# Fitting a minibinder to a UPF0042 nucleotide-binding protein

The site on this gammaproteobacterial UPF0042 nucleotide-binding protein posed a problem of mixed chemistry. Its helices, strand and loops placed hydrophobic side chains among acidic and basic ones, so a binder had to cover nonpolar surface without burying unpaired charges. All structures and outcomes described here were computed, not measured, and real binding may differ.

Target sequence: MRLVIVSGLSGSGKSTALHTLEDLGYYCVDNLPLVLLHDFATGIEGHRRGRYPGAAAGIDARNVAADLRRFPEILAGLRDAGVDTEVVFLTAGDEALVRRFAETRRPHPLAGPRTGLREAIQRERRLLAPVSEAADLFLDTTGLSIHQLRDLVRERVARRPRGRLSLLVQSFAYRQGVPADADLVFDARCLPNPHWVPELRPLTGRDEAVARFLDEQPASGALLADIEAFLGRWIPRFEADNRPHLAVAVGCTGGRHRSVYVAERLAQRLRAQGRWQVLVQHRELKR

Starting binder sequence: SRELVEEVRRILRELGLDVEVVPSEAIVIDERGRRRRRLSIFVIIEDREDRERFLRRLRPLVDRFGVEIYQLRDLRGNRPIFIIRDA

Co-folded model of the target and the binder:
Amino acid sequence: MRLVIVSGLSGSGKSTALHTLEDLGYYCVDNLPLVLLHDFATGIEGHRRGRYPGAAAGIDARNVAADLRRFPEILAGLRDAGVDTEVVFLTAGDEALVRRFAETRRPHPLAGPRTGLREAIQRERRLLAPVSEAADLFLDTTGLSIHQLRDLVRERVARRPRGRLSLLVQSFAYRQGVPADADLVFDARCLPNPHWVPELRPLTGRDEAVARFLDEQPASGALLADIEAFLGRWIPRFEADNRPHLAVAVGCTGGRHRSVYVAERLAQRLRAQGRWQVLVQHRELKR
Amino acid sequence: SRELVEEVRRILRELGLDVEVVPSEAIVIDERGRRRRRLSIFVIIEDREDRERFLRRLRPLVDRFGVEIYQLRDLRGNRPIFIIRDA
């Protein structure tokens, strides 16, 4: 049985992640005191074996600070006891979090009369640093829809094949900022911009007309070949380092044409190799 | 101890509850970073009234065995019960 520790900044989507796992049959507990984590893991493992595909425990800044600081030791103890444990940490940009709290009018758990929202977010980042530093998977939820987040949790966490690296190829807009969870970033702005072709402007890099335009550019093939060769050489080194997840981000200014085209073509080439689970997500396309 | 496990099982039998009792030894780390063994007992009881009856029967064991009783909520409202015996 698998244990997923779901942690993250308040407002980053931890509840969505836990409910997604619950919908997939996981036994889920939110706000678990760290002193009970081992008892929870071993108890669920022993209880009616085979009843659950896994268990999930929500861990957040409501834990005692001293216990959070010892999280790496607690995690190591679980793994030494043979518990198959994965740590998922959800984050978002400060401005996105501020906006989300303003829109919902929910108080931040660490905010108070002398502590503003931004300070509370920074304090939460510090308190959770031992957990975030131990994470096997980071999810930057800035700009993600609820559906996109659920898809990532389902495919990268619940359905991740054992013994295979999960590779995310993600397109983004430089205008919106580089995803904080990207391990590798490639800039597709060097390709000719379909935006200046009136009939292509309203389309995306998933549309055949845009793809054909970019396929006709020699630089497109060269860029794809270079990225594919780089990943083919170096991903095995990350696998040897026991990295279960890798995120490759491809950017352009608007995140709708060039980066989407490159991400789709790159994913096709990588899938054809059959070596890794390859997932594609376009941050700027329909939520 | 084995006495605690047997008392928990006895209570469940007296209440007519056919549920699993999962004893385990947890390795815990004290404030100095030292490892020690602690017995814990894990029980899930799905019915609310049965959980309340069970908790009432567990209450006398706190002082008798020097244990802590924890009640956790899952997202669906079912709760496992942990009994942690302090050293």
């Amino acid at each position: 049985m698998r244990l997923v520790i779901v942690s993250g900044l308040s407002g980053s989507g931890k509840s969505t992640a836990l409910h997604t796992l619950e919908d997939l049959g996981y036994y889920c507990v939110d706000n678990l005191p760290l002193v009970l984590l081992h008892d929870f893991a071993t108890g669920i493992e022993g209880h009616r074996r085979g009843r659950y595909p896994g268990a999930a425990a929500g861990i957040d800044a409501r834990n005692v600070a001293a216990d959070l600081r010892r999280f790496p030791e607690i995690l190591a103890g679980l793994r030494d006891a043979g518990v198959d444990t994965e740590v998922v940490f959800l984050t978002a940009g400060d401005e996105a979090l501020v906006r989300r709290f303003a829109e919902t009018r929910r108080p931040h758990p660490l905010a108070g009369p002398r502590t503003g929202l931004r300070e509370a977010i920074q304090r939460e980042r510090r308190l959770l640093a031992p957990v975030s530093e131990a994470a096997d998977l980071f999810l930057d939820t800035t700009g993600l829809s609820i559906h996109q987040l659920r898809d990532l949790v389902r495919e990268r966490v619940a359905r991740r094949p054992r013994g295979r690296l999960s590779l995310l190829v993600q397109s983004f807009a430089y205008r919106q900022g580089v995803p904080a969870d990207a391990d590798l970033v490639f800039d597709a702005r060097c390709l000719p911009n379909p935006h200046w072709v009136p009939e292509l402007r309203p389309l995306t890099g998933r549309d055949e007309a845009v793809a054909r335009f970019l396929d006709e550019q020699p630089a497109s093939g060269a860029l794809l070949a270079d990225i594919e060769a780089f990943l083919g050489r170096w991903i095995p080194r990350f696998e040897a380092d026991n990295r279960p997840h890798l995120a490759v981000a491809v950017g352009c200014t608007g995140g709708r044409h060039r980066s989407v085209y490159v991400a789709e073509r790159l994913a096709q080439r990588l899938r054809a190799q059959g070596r890794w689970q390859v997932l594609v997500q376009h941050r700027e396309l329909k939520r | 101890s084995r006495e605690l496990v047997e008392e928990v099982r006895r209570i469940l039998r007296e209440l007519g509850l056919d549920v699993e009792v999962v004893p385990s030894e947890a390795i815990v780390i004290d404030e100095r970073g030292r490892r020690r063994r602690r017995l814990s007992i894990f029980v899930i009881i799905e019915d609310r009234e049965d959980r309340e009856r069970f908790l009432r029967r567990l209450r006398p064991l706190v002082d008798r065995f020097g244990v802590e009783i924890y009640q956790l909520r899952d997202l669906r409202g079912n709760r496992p019960i942990f009994i942690i015996r302090d050293a």

Each variant of the 87-residue binder was compared with the parent sequence, meaning the best design at that point. Residues belong to the binder unless identified as the target's.

## 1. A26K

A26K was predicted to strengthen binding. On the first strand, alanine had only grazed target H38 and D39, whereas lysine lay against target H38. The longer side chain probably bridged a gap, and its charge may have suited the nearby acid. K26 entered the parent sequence.

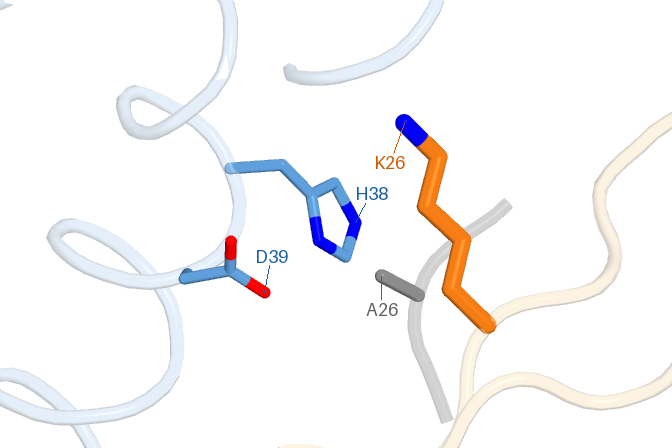
A26K beside target H38 and D39, with the old side chain gray, the new one orange and target residues blue. In every panel, a dashed line is a polar contact in that particular model; a bond that most other predictions lack is treated as absent in the text.

## 2. S40D

Predicted binding was greatly reduced by S40D, which was discarded. The second-strand serine had hydrogen-bonded to target D39, but the variant could not be placed reliably on the target. Repulsion between neighboring carboxylates was a likely cause.

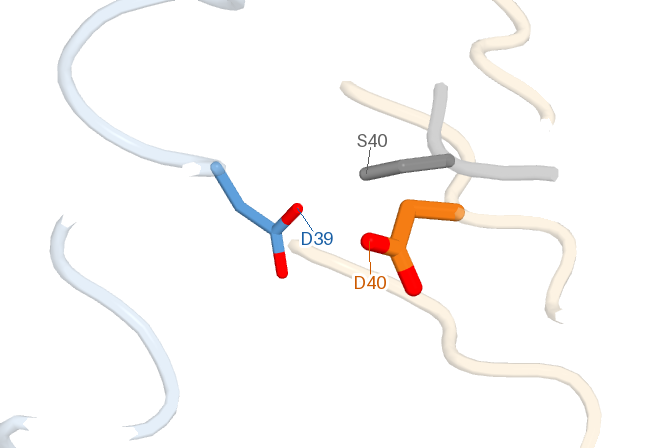
S40D shown with target D39.

## 3. R85E

R85E left predicted binding essentially unchanged and was not adopted. The fourth-strand arginine had formed a salt bridge with target D39 and a hydrogen bond to the backbone of target V35; glutamate made no lasting contact. Either those interactions mattered little, or a new backbone hydrogen bond between R73 and target D30 compensated.

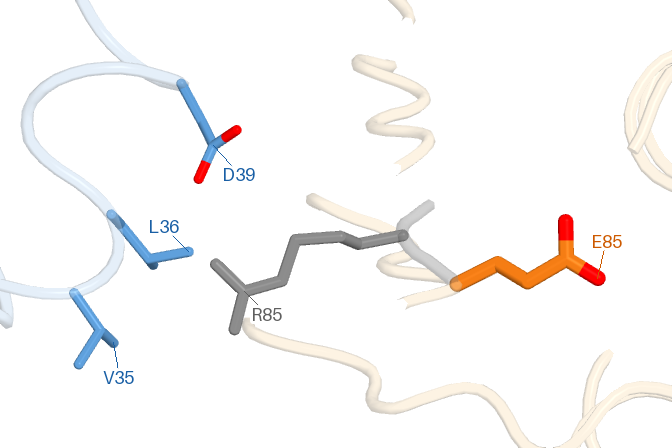
R85E near target V35, L36 and D39.

## 4. Y70F+P80S

Y70F+P80S was superior by the score and became the parent sequence. Phenylalanine rested on target L36 as tyrosine had, and a ring without a hydroxyl may have better suited that nonpolar neighbor. Serine lost proline's marginal contact with target Y27. The contacts did not clearly explain the gain, and neither substitution was tested alone.

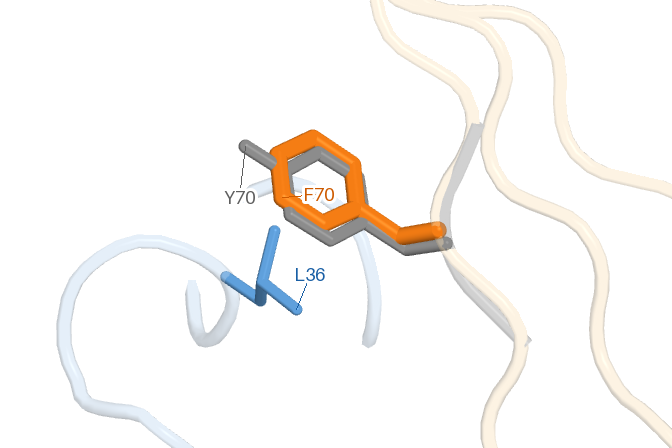
Y70F beside target L36.

## 5. K26E+R73Y+L75F

Together, K26E+R73Y+L75F were predicted to weaken binding and were rejected. E26 still met target H38 but brought a negative charge close to target D39. Y73 only brushed the target, while F75 kept leucine's contacts with target L18, H19, E22 and C28. Charge repulsion was a plausible cause, although packing on target L36 and Y27 also diminished.

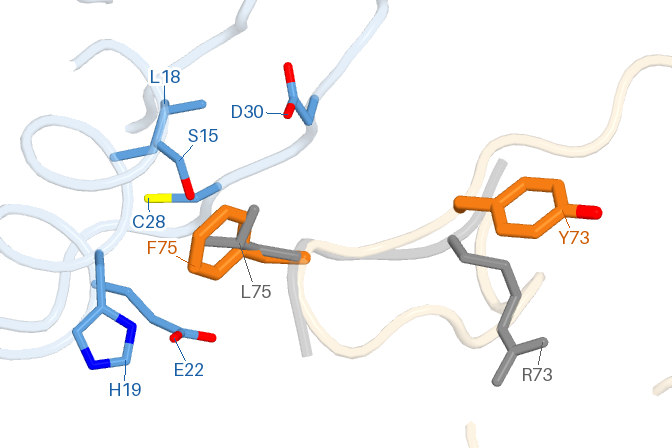
L75F and R73Y with target L18, H19, E22, C28 and D30.

## 6. E20D+F42A

E20D+F42A was predicted to be harmless, but offered no advance on the parent sequence. The shorter acid preserved contact with target H47 and a hydrogen bond to the backbone of target R48. Alanine kept target G43 but lost phenylalanine's contacts with target F40, I44 and H47. The ring appeared dispensable, perhaps because I81 now reached target I44.

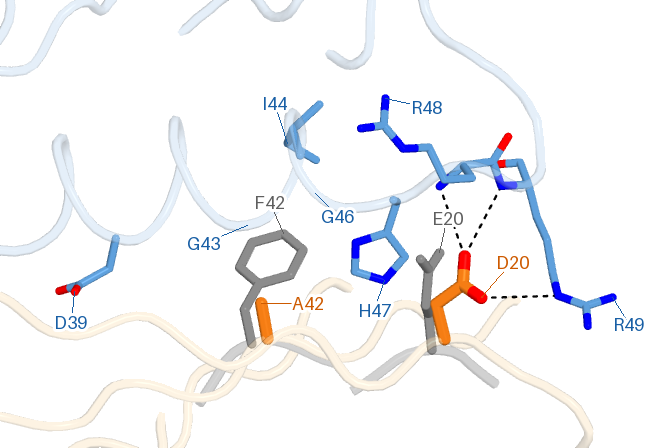
E20D and F42A with target G43, I44, H47 and R48.

## 7. F42P+R76S

F42P+R76S was far inferior by the score and was dropped. Serine gave up arginine's salt bridges to target E22 and D23, proline touched only target G43, and E20 lost its hold on target H47 and R48. Since alanine had been tolerated at position 42, strand distortion by proline or the missing salt bridges seemed likelier causes than removal of the ring.

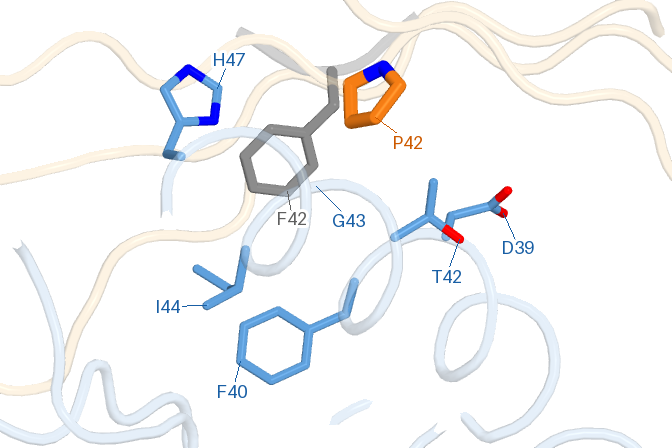
F42P near target F40, G43, I44 and H47.

## 8. R35P+D74N+I81L

Predicted binding was improved by R35P+D74N+I81L, and all three were carried forward. Asparagine stayed against target Y27 while removing a negative charge near target E22. Leucine retained contact with target F40, reached target I44, and exchanged packing on target Y27 for a hydrogen bond from its own backbone. Position 35 had no persistent contact before or after. Reduced repulsion and a better hydrophobic fit could each have contributed.

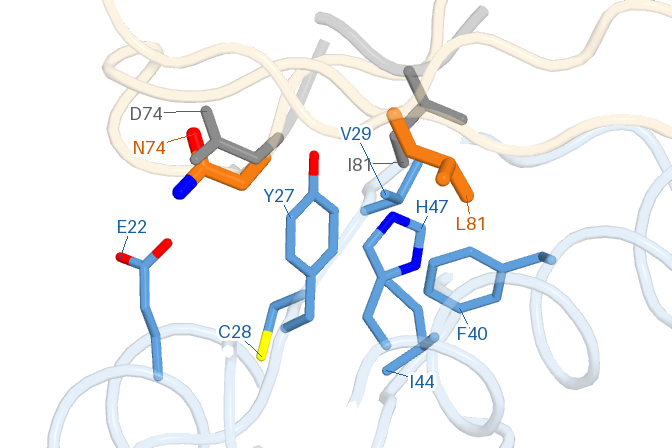
I81L and D74N with target E22, Y27, F40 and I44.

## 9. F42I

F42I was predicted to be neutral, so the parent sequence stood. Phenylalanine by now lay against target D39, T42 and G43, of which isoleucine kept only the glycine. This again suggested that a large ring was unnecessary here.

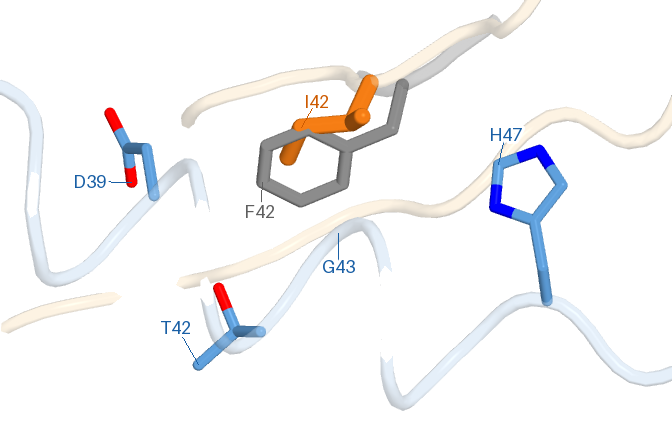
F42I beside target D39, T42, G43 and H47.

## 10. E20Q+F70M+R85F

The combination E20Q+F70M+R85F was predicted to be harmful and was set aside. Glutamine traded hydrogen bonds to the backbone of target R48 and R49 for one to target G46, and D18 lost its salt bridge to target R49. Methionine scarcely reached target L36, and F85 could not pair with target D39. The earlier tolerance at position 85 pointed tentatively to the other two substitutions.

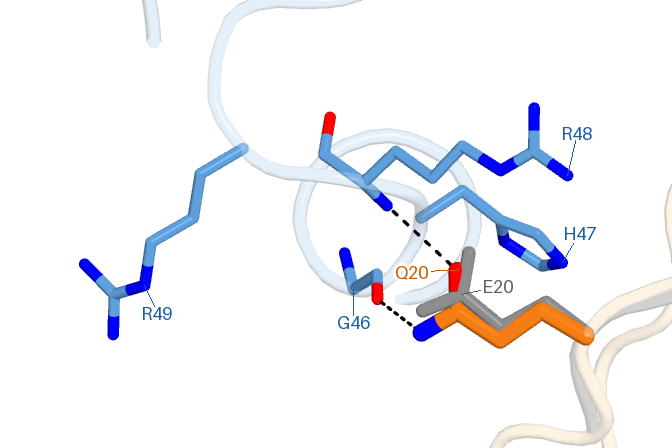
E20Q with target G46, H47, R48 and R49.

## 11. R85W

With R85W, predicted binding was about the same, and arginine was retained. Tryptophan replaced the salt bridge to target D39 with a hydrogen bond and leaned on target L36. A positive charge thus seemed optional at this position.

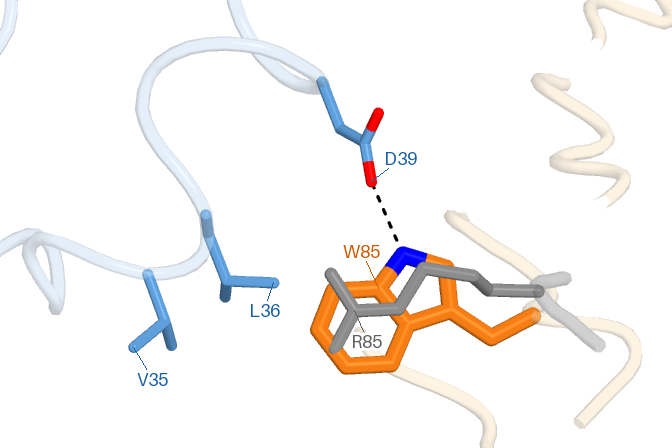
R85W near target V35, L36 and D39.

## 12. D18F+L72F

D18F+L72F was inferior by the score and was not kept. F18 forfeited the salt bridge to target R49 without finding another partner. F72 remained on target L32 but shifted from target F40 to target V29 and L36. The lost charge pair, a poorer fit of the rigid ring, or both may have been responsible.

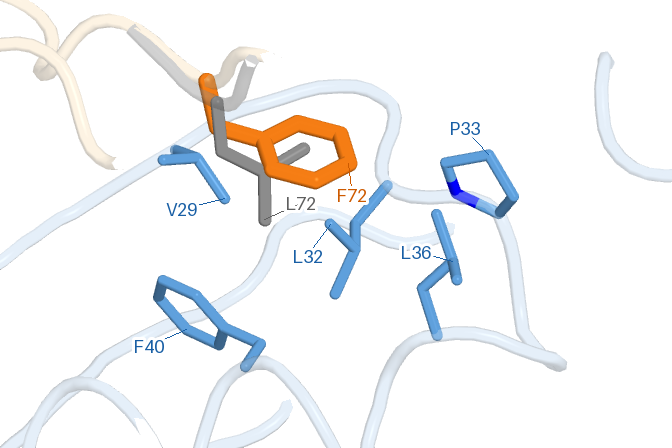
L72F among target V29, L32, L36 and F40.

## 13. E20H+F42T

E20H+F42T was predicted to weaken binding, leaving the parent sequence in place. Threonine gained hydrogen bonds to target H47, but histidine only skimmed target G46 and H47 and lacked glutamate's bonds to the target backbone. D18 and V19 also disengaged from target R49. Because position 42 had accepted alanine and isoleucine, the loosened loop was the more likely explanation.

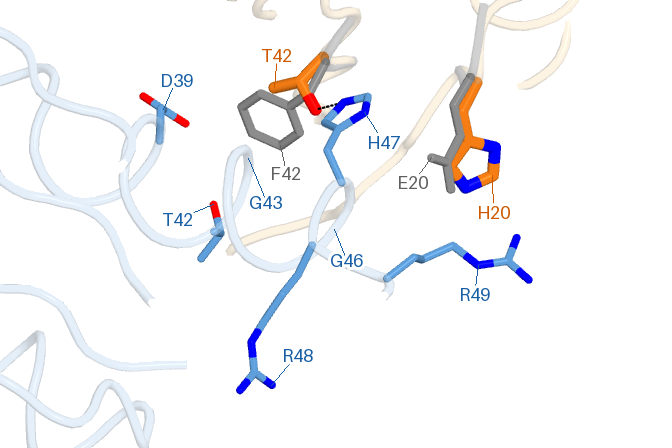
F42T and E20H with target G43, G46, H47, R48 and R49.

## 14. F42W+N74E+L81V

Predicted binding was sharply reduced by F42W+N74E+L81V, and the variant was discarded. No dependable arrangement of the complex emerged, so contacts could not identify the cause. Tryptophan may have crowded the target helix, glutamate may have restored repulsion with target E22, and valine may have fallen short of target F40 and I44.

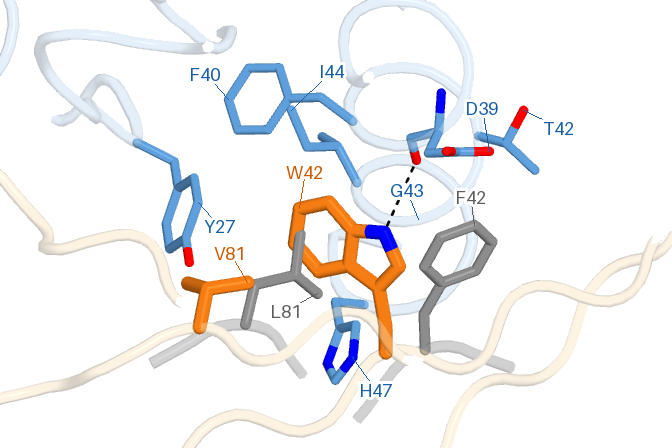
F42W and L81V with target Y27, F40, G43 and I44.

## 15. F42A+N74S+L75R

F42A+N74S+L75R was predicted to be harmful and was rejected. A42 touched only target G43, and S74 stayed on target Y27. R75 gained salt bridges to target E22 and D30 but lost leucine's contact with target H19, while R76 lost its bridge to target E22. The adjacent arginines may have competed, and burying a charge beside target L18 may have been costly, though neither effect was isolated.

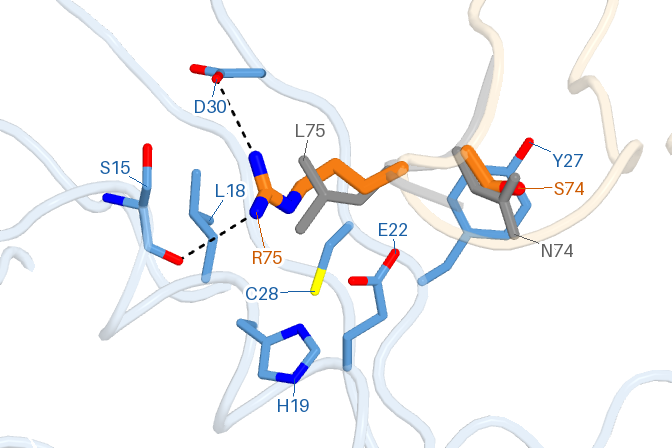
L75R and N74S with target L18, H19, E22, Y27 and D30.

## 16. E20I+R38A

By the score, E20I+R38A was inferior to the parent sequence and was not adopted. Isoleucine still touched target H47, but its side chain could not hydrogen-bond to the backbone of target R48 and R49. D18 and V19 again released target R49. R38 had made only glancing contact with target D39, so losing the acid at position 20 probably mattered more.

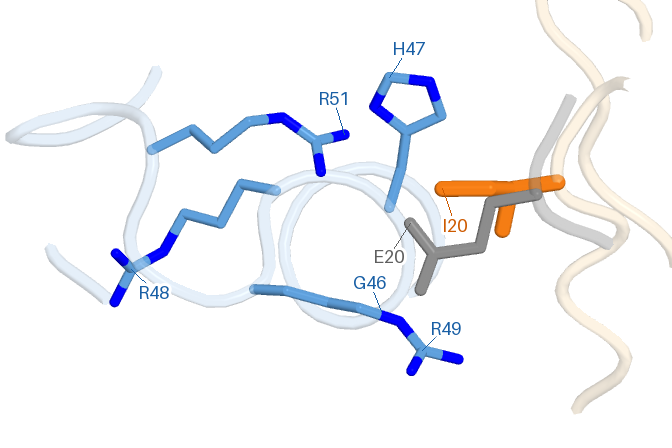
E20I near target G46, H47, R48 and R49.

## What the target wants from a binder

The best design carried A26K+R35P+Y70F+D74N+P80S+I81L. Its predicted binding was greatly improved over the start, and its interface was modelled with confidence.

Final binder sequence: SRELVEEVRRILRELGLDVEVVPSEKIVIDERGRPRRRLSIFVIIEDREDRERFLRRLRPLVDRFGVEIFQLRNLRGNRSLFIIRDA

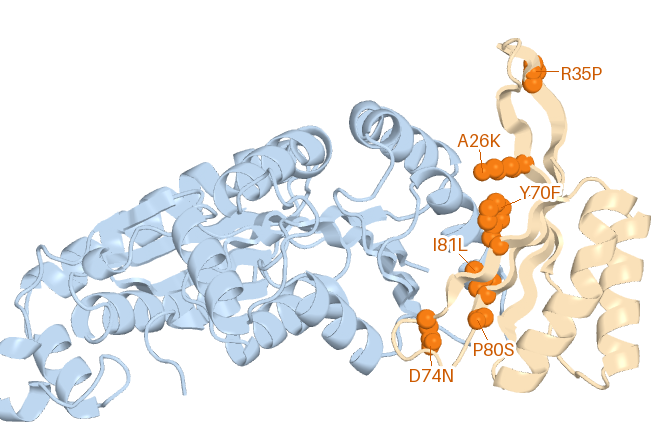
The final complex, with the target pale blue, the binder pale orange and side chains that differ from the start as orange spheres.

The predictions favored a hydrophobic center: F70 on target L36, L72 on target L32 and F40, L81 on target F40 and I44, and L75 beside target L18 and H19, its backbone paired with target C28. Around this center they favored complementary polar groups, with acids at positions 18 and 20 for the target's H47–R49 loop, K26 against target H38, neutral N74 against target Y27, and R76 paired with target E22 and D23.

Position 85 tolerated varied chemistry, and position 42 accepted alanine or isoleucine. The predictions disfavored an acid at position 40, close to target D39. On the less certain evidence of combined substitutions, they also argued against acids at 26 or 74, loss of the acids at 18 or 20, proline or tryptophan at 42, and larger replacements for L72 or L75.